Designing a minibinder against a bacterial MIP18 family-like protein

The surface this binder covers is a patch of strands and neighbouring loops on a bacterial MIP18 family-like domain-containing protein. All structures and outcomes here are computed predictions, untested by experiment.

Target sequence: MQQQMVVTRRQTPARRVPSGVPVDIPEGEFVNIRQSLGGNYTVTWQGNMLRIDGTDADAIGCEPEKLDFTDDGSGRVQEAQVWAALETIYDPEIPINLVSLGLIYKVEVEGGQVSIDMTLTAPGCGMGPVLVSDVEYRVGKVPNVAKVVVNLVFDPPWSREMMSEEAQLEAGLFF

Starting binder, 78 residues: RREYYEAFLRRKRGEMSEGRMMYARIIMELYFEYLEEGSLESLRTAINATRDLKGVYEEEEREALLSLLEAALEKYLQ

Backbone model:
Amino acid sequence: MQQQMVVTRRQTPARRVPSGVPVDIPEGEFVNIRQSLGGNYTVTWQGNMLRIDGTDADAIGCEPEKLDFTDDGSGRVQEAQVWAALETIYDPEIPINLVSLGLIYKVEVEGGQVSIDMTLTAPGCGMGPVLVSDVEYRVGKVPNVAKVVVNLVFDPPWSREMMSEEAQLEAGLFF
Amino acid sequence: RREYYEAFLRRKRGEMSEGRMMYARIIMELYFEYLEEGSLESLRTAINATRDLKGVYEEEEREALLSLLEAALEKYLQ
Repeated sequence: MQQQMVVTRRQTPARRVPSGVPVDIPEGEFVNIRQSLGGNYTVTWQGNMLRIDGTDADAIGCEPEKLDFTDDGSGRVQEAQVWAALETIYDPEIPINLVSLGLIYKVEVEGGQVSIDMTLTAPGCGMGPVLVSDVEYRVGKVPNVAKVVVNLVFDPPWSREMMSEEAQLEAGLFF
Repeated sequence: RREYYEAFLRRKRGEMSEGRMMYARIIMELYFEYLEEGSLESLRTAINATRDLKGVYEEEEREALLSLLEAALEKYLQ
């Protein structure tokens, strides 16, 4: 992997891997880009391994991912846009989007609050918190969303039969 | 040395998901930066990342890697 040192162009929201604990990188800091996958970046900075969401990639000199959500002016959260945001998020264990993997059990919109019941492909995986933080971050970009609550649930247990047909074909490359 | 660790990672590929292998690869690259360039920050980052990935790797393997990295730091500080 080719190491690339860059300077942050603005205060950059990031999260520790795998805990998901937020860390703000100040403007003008040197970071090393270690991996880019699915539009998200893993960087190292001051003894930390951090994840930067692809929508903030401009902060590290990379092309930012744009989430295409049209605000219809109603002041209401559109559930379809929440599902669309979830489709942009990839599981770190099986790099297929969360909706196609069948990991999203329930989406509930009440006013400006979005509640999401989701599971993991493997209970007890230490990567759950960073995935939760990815969901919170991207769903929070949907127009009119004021709060995102993510609940990790394990009943029913996830199984490969919950994946979309396309995801099952793609997953054959990982199993 | 790099070849040795890369061979180790290739052997483990069938035992780990691709996501877990990505972070193991980054940790090993940080360790090699320390070995080849003397980057103490890279070594400390590798140690911190290995500690933070509890539950991601088999515990015996994680502890062995952590022990190796911590011994390298101790030797450097002498």

The binder meets the target mainly through its second and third helices. Each candidate is made from, and compared with, the parent sequence, meaning the best design so far.

Would you expect E29Q+L53D to loosen the binder's predicted hold? Binder Glu29 rests against target Met1 and hydrogen-bonds to its backbone, while Leu53, in a binder loop, lies against target Pro18.

Result: Yes, the predicted hold loosens. The candidate cannot be placed reliably, so its contacts are unknown. A charge beside the nonpolar proline ring may be costly, though either edit could be responsible.

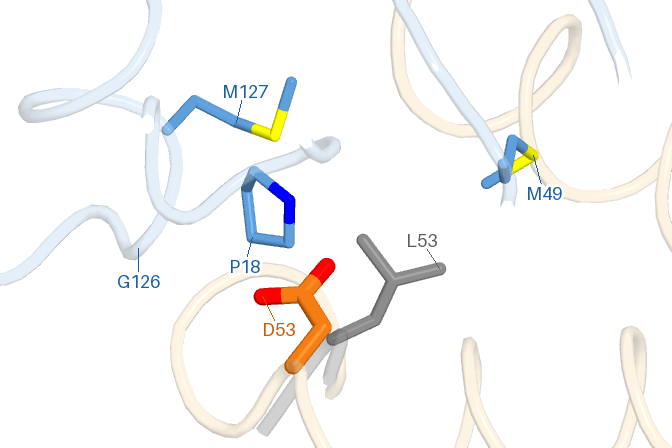
L53D laid onto the parent's pose near target Pro18, Met49, Gly126 and Met127, with the old side chain gray, the new one orange and target residues blue. Each close-up shows one of several predicted models, with close polar atoms joined by dashes; the discussion ignores those that don't recur across predictions.

Weaker or stronger in prediction: the binder with E18D+L53E? Binder Glu18 only grazes target Pro92, Glu93 and Phe174, and Leu53 contacts target Pro18.

Result: Predicted weaker. No dependable pose emerges. Since Glu18 touches so little, the likelier cause is again an acid replacing a hydrophobic contact.

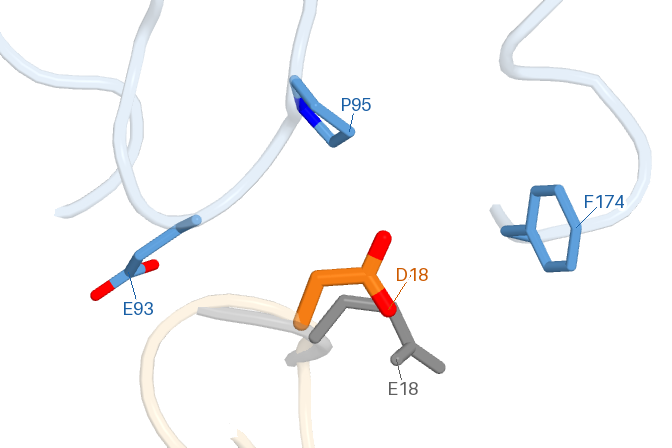
E18D beside target Glu93, Pro95 and Phe174.

True or false: R20Q+E29Y+L53E and the parent sequence are predicted to bind about equally? Binder Arg20 forms a salt bridge with target Glu93, while Glu29 and Leu53 meet target Met1 and Pro18.

Result: False; the candidate is predicted to bind far worse. Its placement is uncertain, and with three interface residues changed together, none can be singled out.

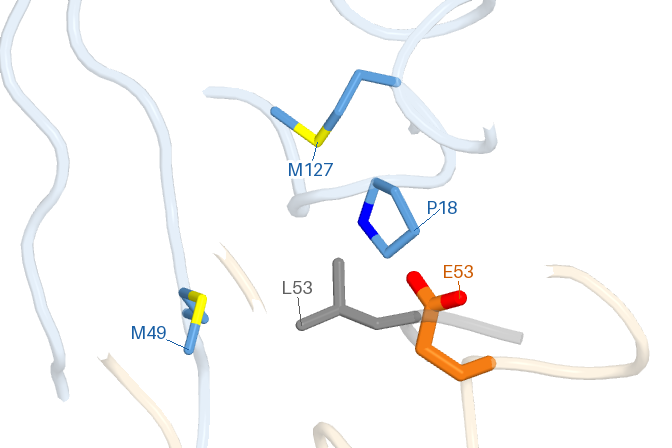
L53E beside target Pro18, Met49 and Met127.

Does E33Q+E41Q+V56Q compromise predicted recognition of the target? Binder Glu33 pairs with target Arg34, Glu41 hydrogen-bonds to the backbone of target Gln46, and the loop residue Val56 has no lasting contact.

Result: Yes, predicted recognition suffers badly. The complex is left undefined. Glutamine keeps roughly the shape of glutamate without its charge, so it cannot form the salt bridge and accepts hydrogen bonds less strongly, which may explain the loss.

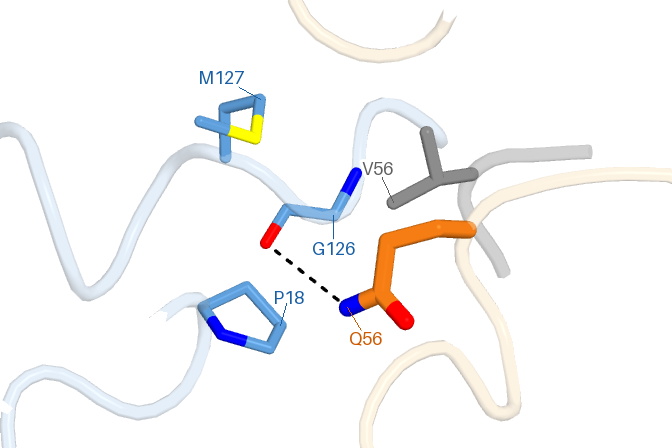
V56Q near target Pro18, Gly126 and Met127.

In short, what is the expected effect of E18Q+A49S on binding? Binder Glu18 brushes target Pro92, Glu93 and Phe174, and binder Ala49 brushes target Met49.

Result: Expected to have little effect, so the parent sequence stays. Gln18 still skims Pro92 and Glu93, and Ser49 skims Met49. The pose shifts, and binder Arg20 loses target Glu93 while Glu29 loses its hydrogen bond to Met1. Those interactions may therefore be dispensable.

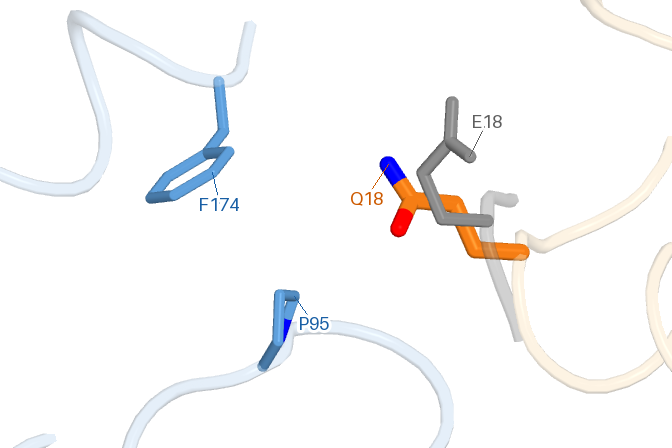
E18Q near target Pro95 and Phe174.

Would you expect Y23L+L30Q+D52L to loosen the modelled hold? Binder Tyr23 nestles among target Val17, Met49 and Met127 and hydrogen-bonds to target Arg51. Leu30 sits against target Thr44, and Asp52 lightly touches target Val17 and Pro18.

Result: Yes, the modelled hold loosens greatly. No trustworthy arrangement is found. Leucine has neither tyrosine's broad ring nor its hydroxyl, making Y23L a natural suspect, although a polar Gln30 could also contribute.

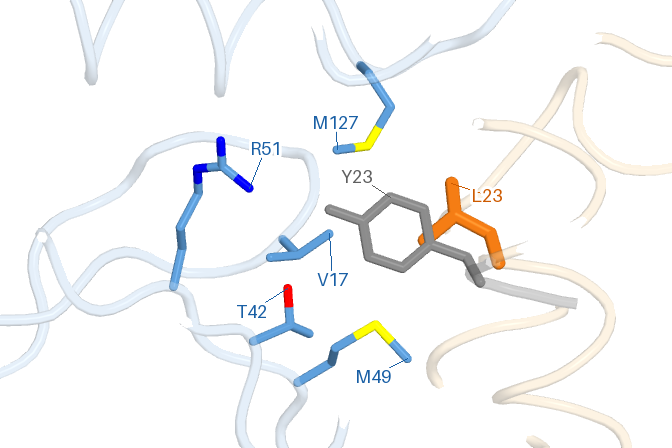
Y23L among target Val17, Thr42, Met49, Arg51 and Met127.

Weaker or stronger, as computed: the binder with G19N+L53R? Binder Gly19 makes a backbone-to-backbone hydrogen bond with target Pro92, and Leu53 leans on target Pro18.

Result: Computed to be weaker. The binder's position is unresolved. A positive charge may suit the proline's surroundings no better than a negative one, or asparagine may crowd the close approach that glycine allows.

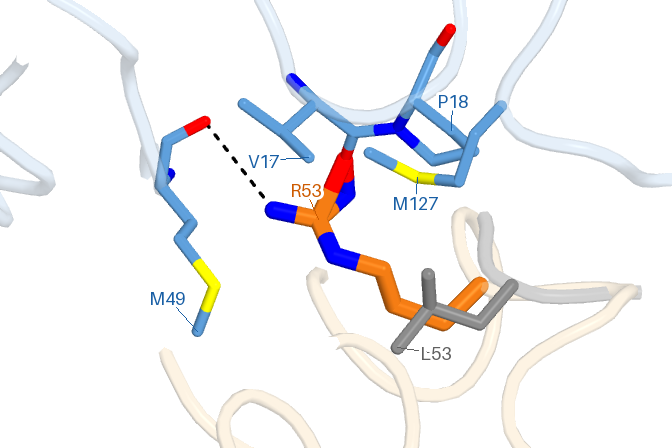
L53R beside target Val17, Pro18, Met49 and Met127.

True or false: T45S+L53I leaves predicted binding about equal to the parent's? Binder Thr45, in the third helix, fits against target Thr44 and Gly47, while Leu53 covers target Pro18.

Result: False; predicted binding is worse. Even these conservative edits leave the pose in doubt. Serine lacks threonine's methyl group and isoleucine branches nearer the backbone than leucine, so shape may matter at either site.

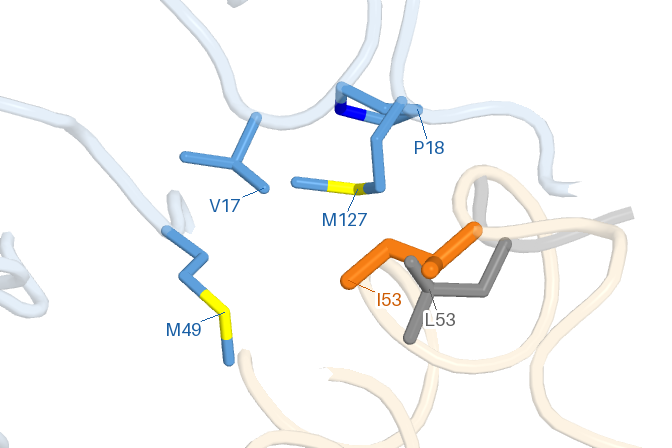
L53I beside target Val17, Pro18, Met49 and Met127.

Does T45D+L53F compromise modelled recognition? The same binder residues change: Thr45, against target Thr44 and Gly47, and Leu53, against target Pro18.

Result: Yes, modelled recognition is compromised. There is no reliable complex to inspect. Aspartate may be hard to bury at 45, or a rigid ring may fit poorly at 53.

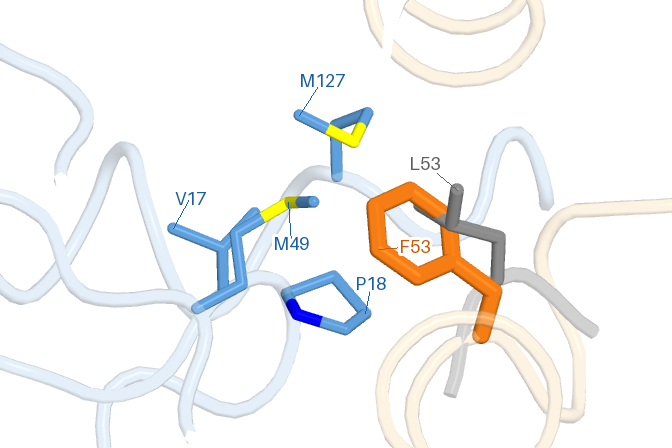
L53F beside target Val17, Pro18, Met49 and Met127.

Briefly, what is R20E+V56F expected to do to binding? Binder Arg20 is salt-bridged to target Glu93, and Val56 makes no persistent contact.

Result: Expected to enhance binding greatly, and this candidate becomes the parent sequence. Glu20 hydrogen-bonds to the backbone of target Gly126, and Phe56 settles against target Pro18, Gly126 and Met127. Binder Tyr23 also reaches target Thr42, while the hydrogen bonds from Gly19 to Pro92 and Glu29 to Met1 disappear. The ring probably covers unused nonpolar surface as the acid anchors the same region, but their shares cannot be separated.

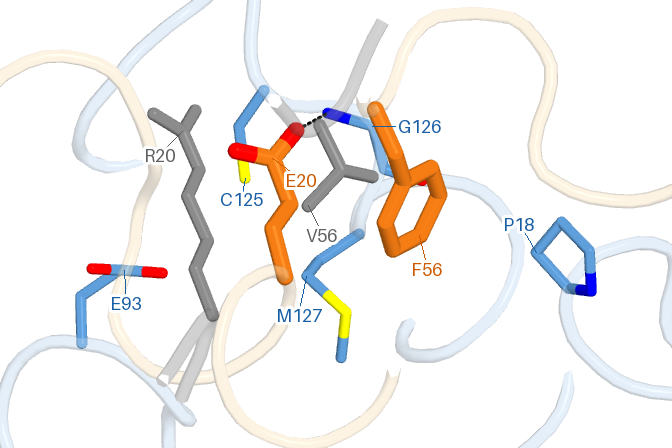
R20E+V56F with target Pro18, Glu93, Cys125, Gly126 and Met127.

Would you expect T45R+F56Y to loosen the computed hold? Binder Thr45 touches target Thr44 and Gly47, and Phe56 touches target Pro18, Gly126 and Met127.

Result: Yes, the computed hold loosens sharply. The candidate finds no convincing placement. Arginine may be too bulky for the threonine's site, or tyrosine's hydroxyl may be buried without a partner.

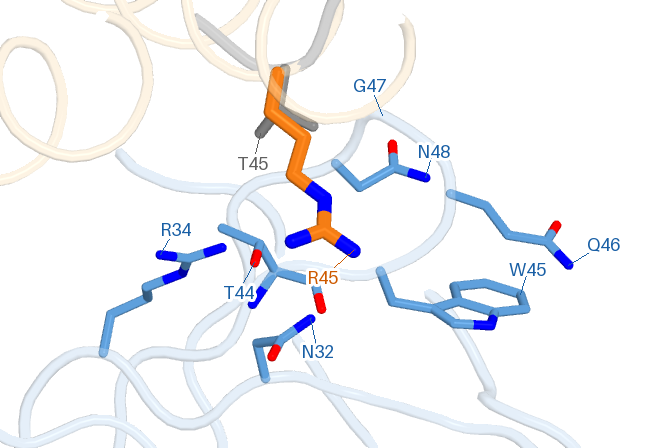
T45R laid onto the parent's pose near target Arg34, Thr44, Gln46 and Gly47.

Weaker or stronger in prediction: the binder with R1D+A49S? Binder Arg1 has no regular contact with the target, and in this parent Ala49 rests against target Met49.

Result: Predicted stronger, so both edits carry forward. Asp1 stays off the interface, Ser49 keeps the Met49 contact, and binder Ile27 now reaches Met49 too. The contacts explain little, and A49S earlier brought no gain alongside E18Q. An acid near the start of a helix can stabilise it, which is one possibility here.

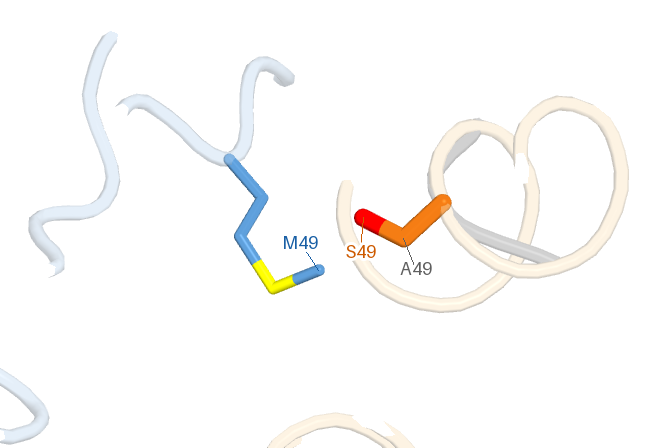
A49S beside target Met49.

True or false: E18P+L53M+G55D and the parent sequence are modelled to bind about equally? Binder Glu18 now hydrogen-bonds through its backbone to target Glu93, Leu53 lies against target Pro18, and Gly55 grazes target Gly126.

Result: False; the candidate is modelled to bind better and becomes the parent sequence. Binder Met53 spans target Val17 and Pro18, binder Pro18 skims target Pro92 and Glu93, and Asp55 grazes Gly126. Tyr23 gains a hydrogen bond to target Thr42, while Gly19 loses one to Glu93 and both Ile27 and Ser49 leave target Met49. Flexible, unbranched methionine may fit where isoleucine and phenylalanine perhaps do not, and proline may steady the start of the second helix. No edit is tested alone.

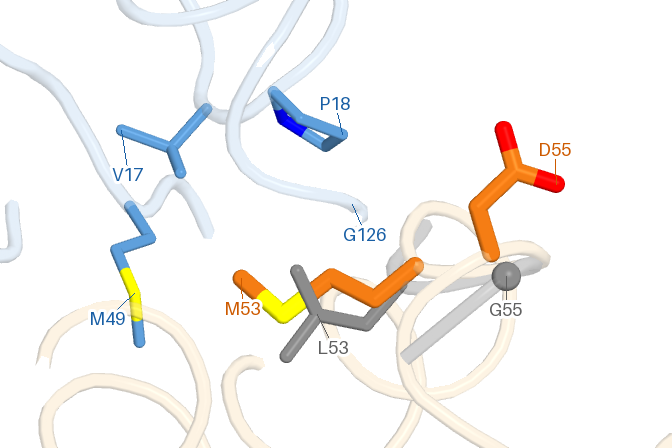
L53M+G55D with target Val17, Pro18, Met49 and Gly126.

Does L30M+E41Q compromise predicted recognition? Binder Leu30 sits against target Thr44, and Glu41 hydrogen-bonds to the backbone of target Gln46.

Result: Yes, predicted recognition declines. Met30 contacts target Arg34 instead, and Gln41 touches Gln46 without the hydrogen bond. Binder Ile27 and Thr45 gain contacts with target Met49 and Asn48 respectively, but Tyr23 loses its bond to Thr42. The extra packing apparently fails to repay the lost hydrogen bonds.

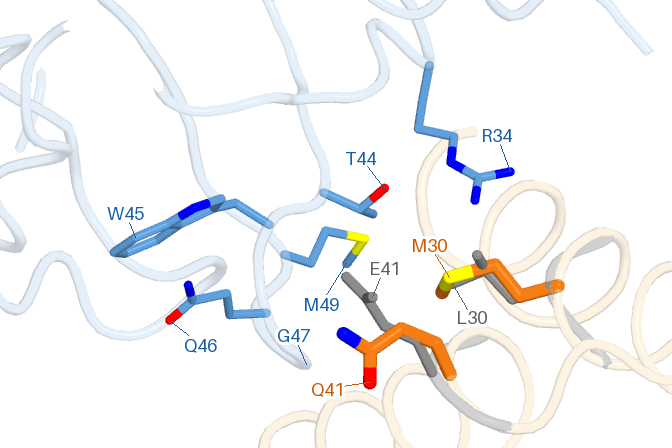
L30M+E41Q with target Arg34, Thr44, Gln46 and Met49.

What is the expected effect of D55G+Y57F on binding? Binder Asp55 only brushes target Gly126, and Tyr57 has no consistent target contact.

Result: Expected to diminish binding. Gly55 still brushes Gly126 and Phe57 stays clear, while binder Glu29 slips away from target Met1. The local contacts offer no explanation, though glycine might make the loop too flexible.

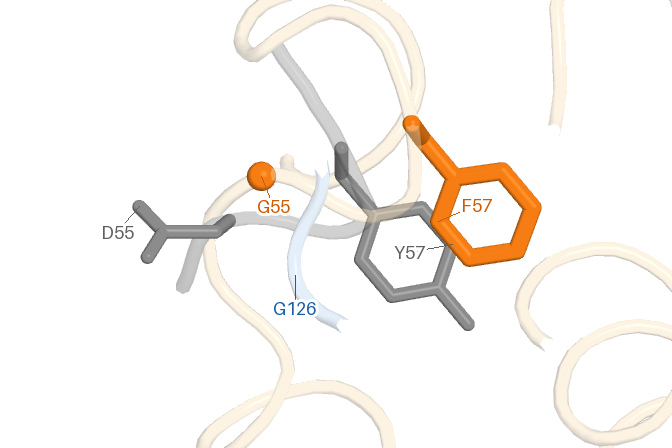
D55G+Y57F near target Gly126.

The best design overall carries R1D+E18P+R20E+A49S+L53M+G55D+V56F. It is predicted to bind far better than the start, with a confidently modelled interface.

Final sequence: DREYYEAFLRRKRGEMSPGEMMYARIIMELYFEYLEEGSLESLRTAINSTRDMKDFYEEEEREALLSLLEAALEKYLQ

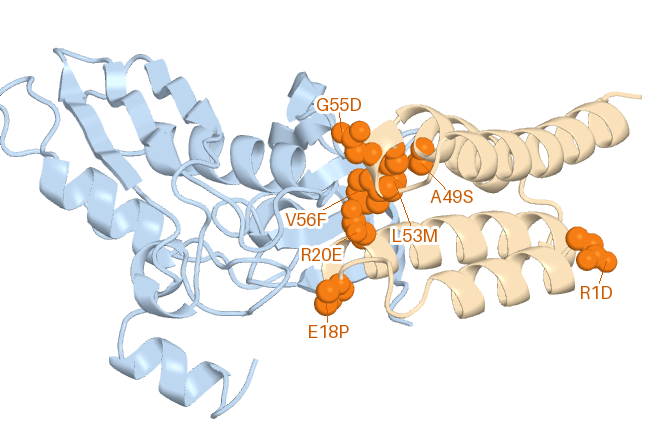
The whole final complex, with the target pale blue, the binder pale orange and side chains that differ from the start as orange spheres.

What, then, does this target want? The predictions favor nonpolar cover over its Val17, Pro18, Met49 and Met127, supplied by binder Tyr23, Met53 and Phe56, with Tyr23 also hydrogen-bonding to target Thr42 and Arg51. Along the strands they favor keeping binder Met22 against target Gln35, Ile26 against Arg34 and Met49, and Leu30 and the compact Thr45 against Thr44.

Around this core, they favor binder glutamates at 20, for the target's Gly126 backbone, at 33, for its Arg34, and at 41, for its Gln46 backbone. Binder Ser17 and Asn48 add hydrogen bonds to target Glu93 and the Gly47 backbone.

The predictions argue against charge at binder position 53, polar groups at 56, replacing Tyr23, Leu30 or Thr45, and neutralising Glu33 or Glu41. Since every candidate combines edits, these preferences remain inferences.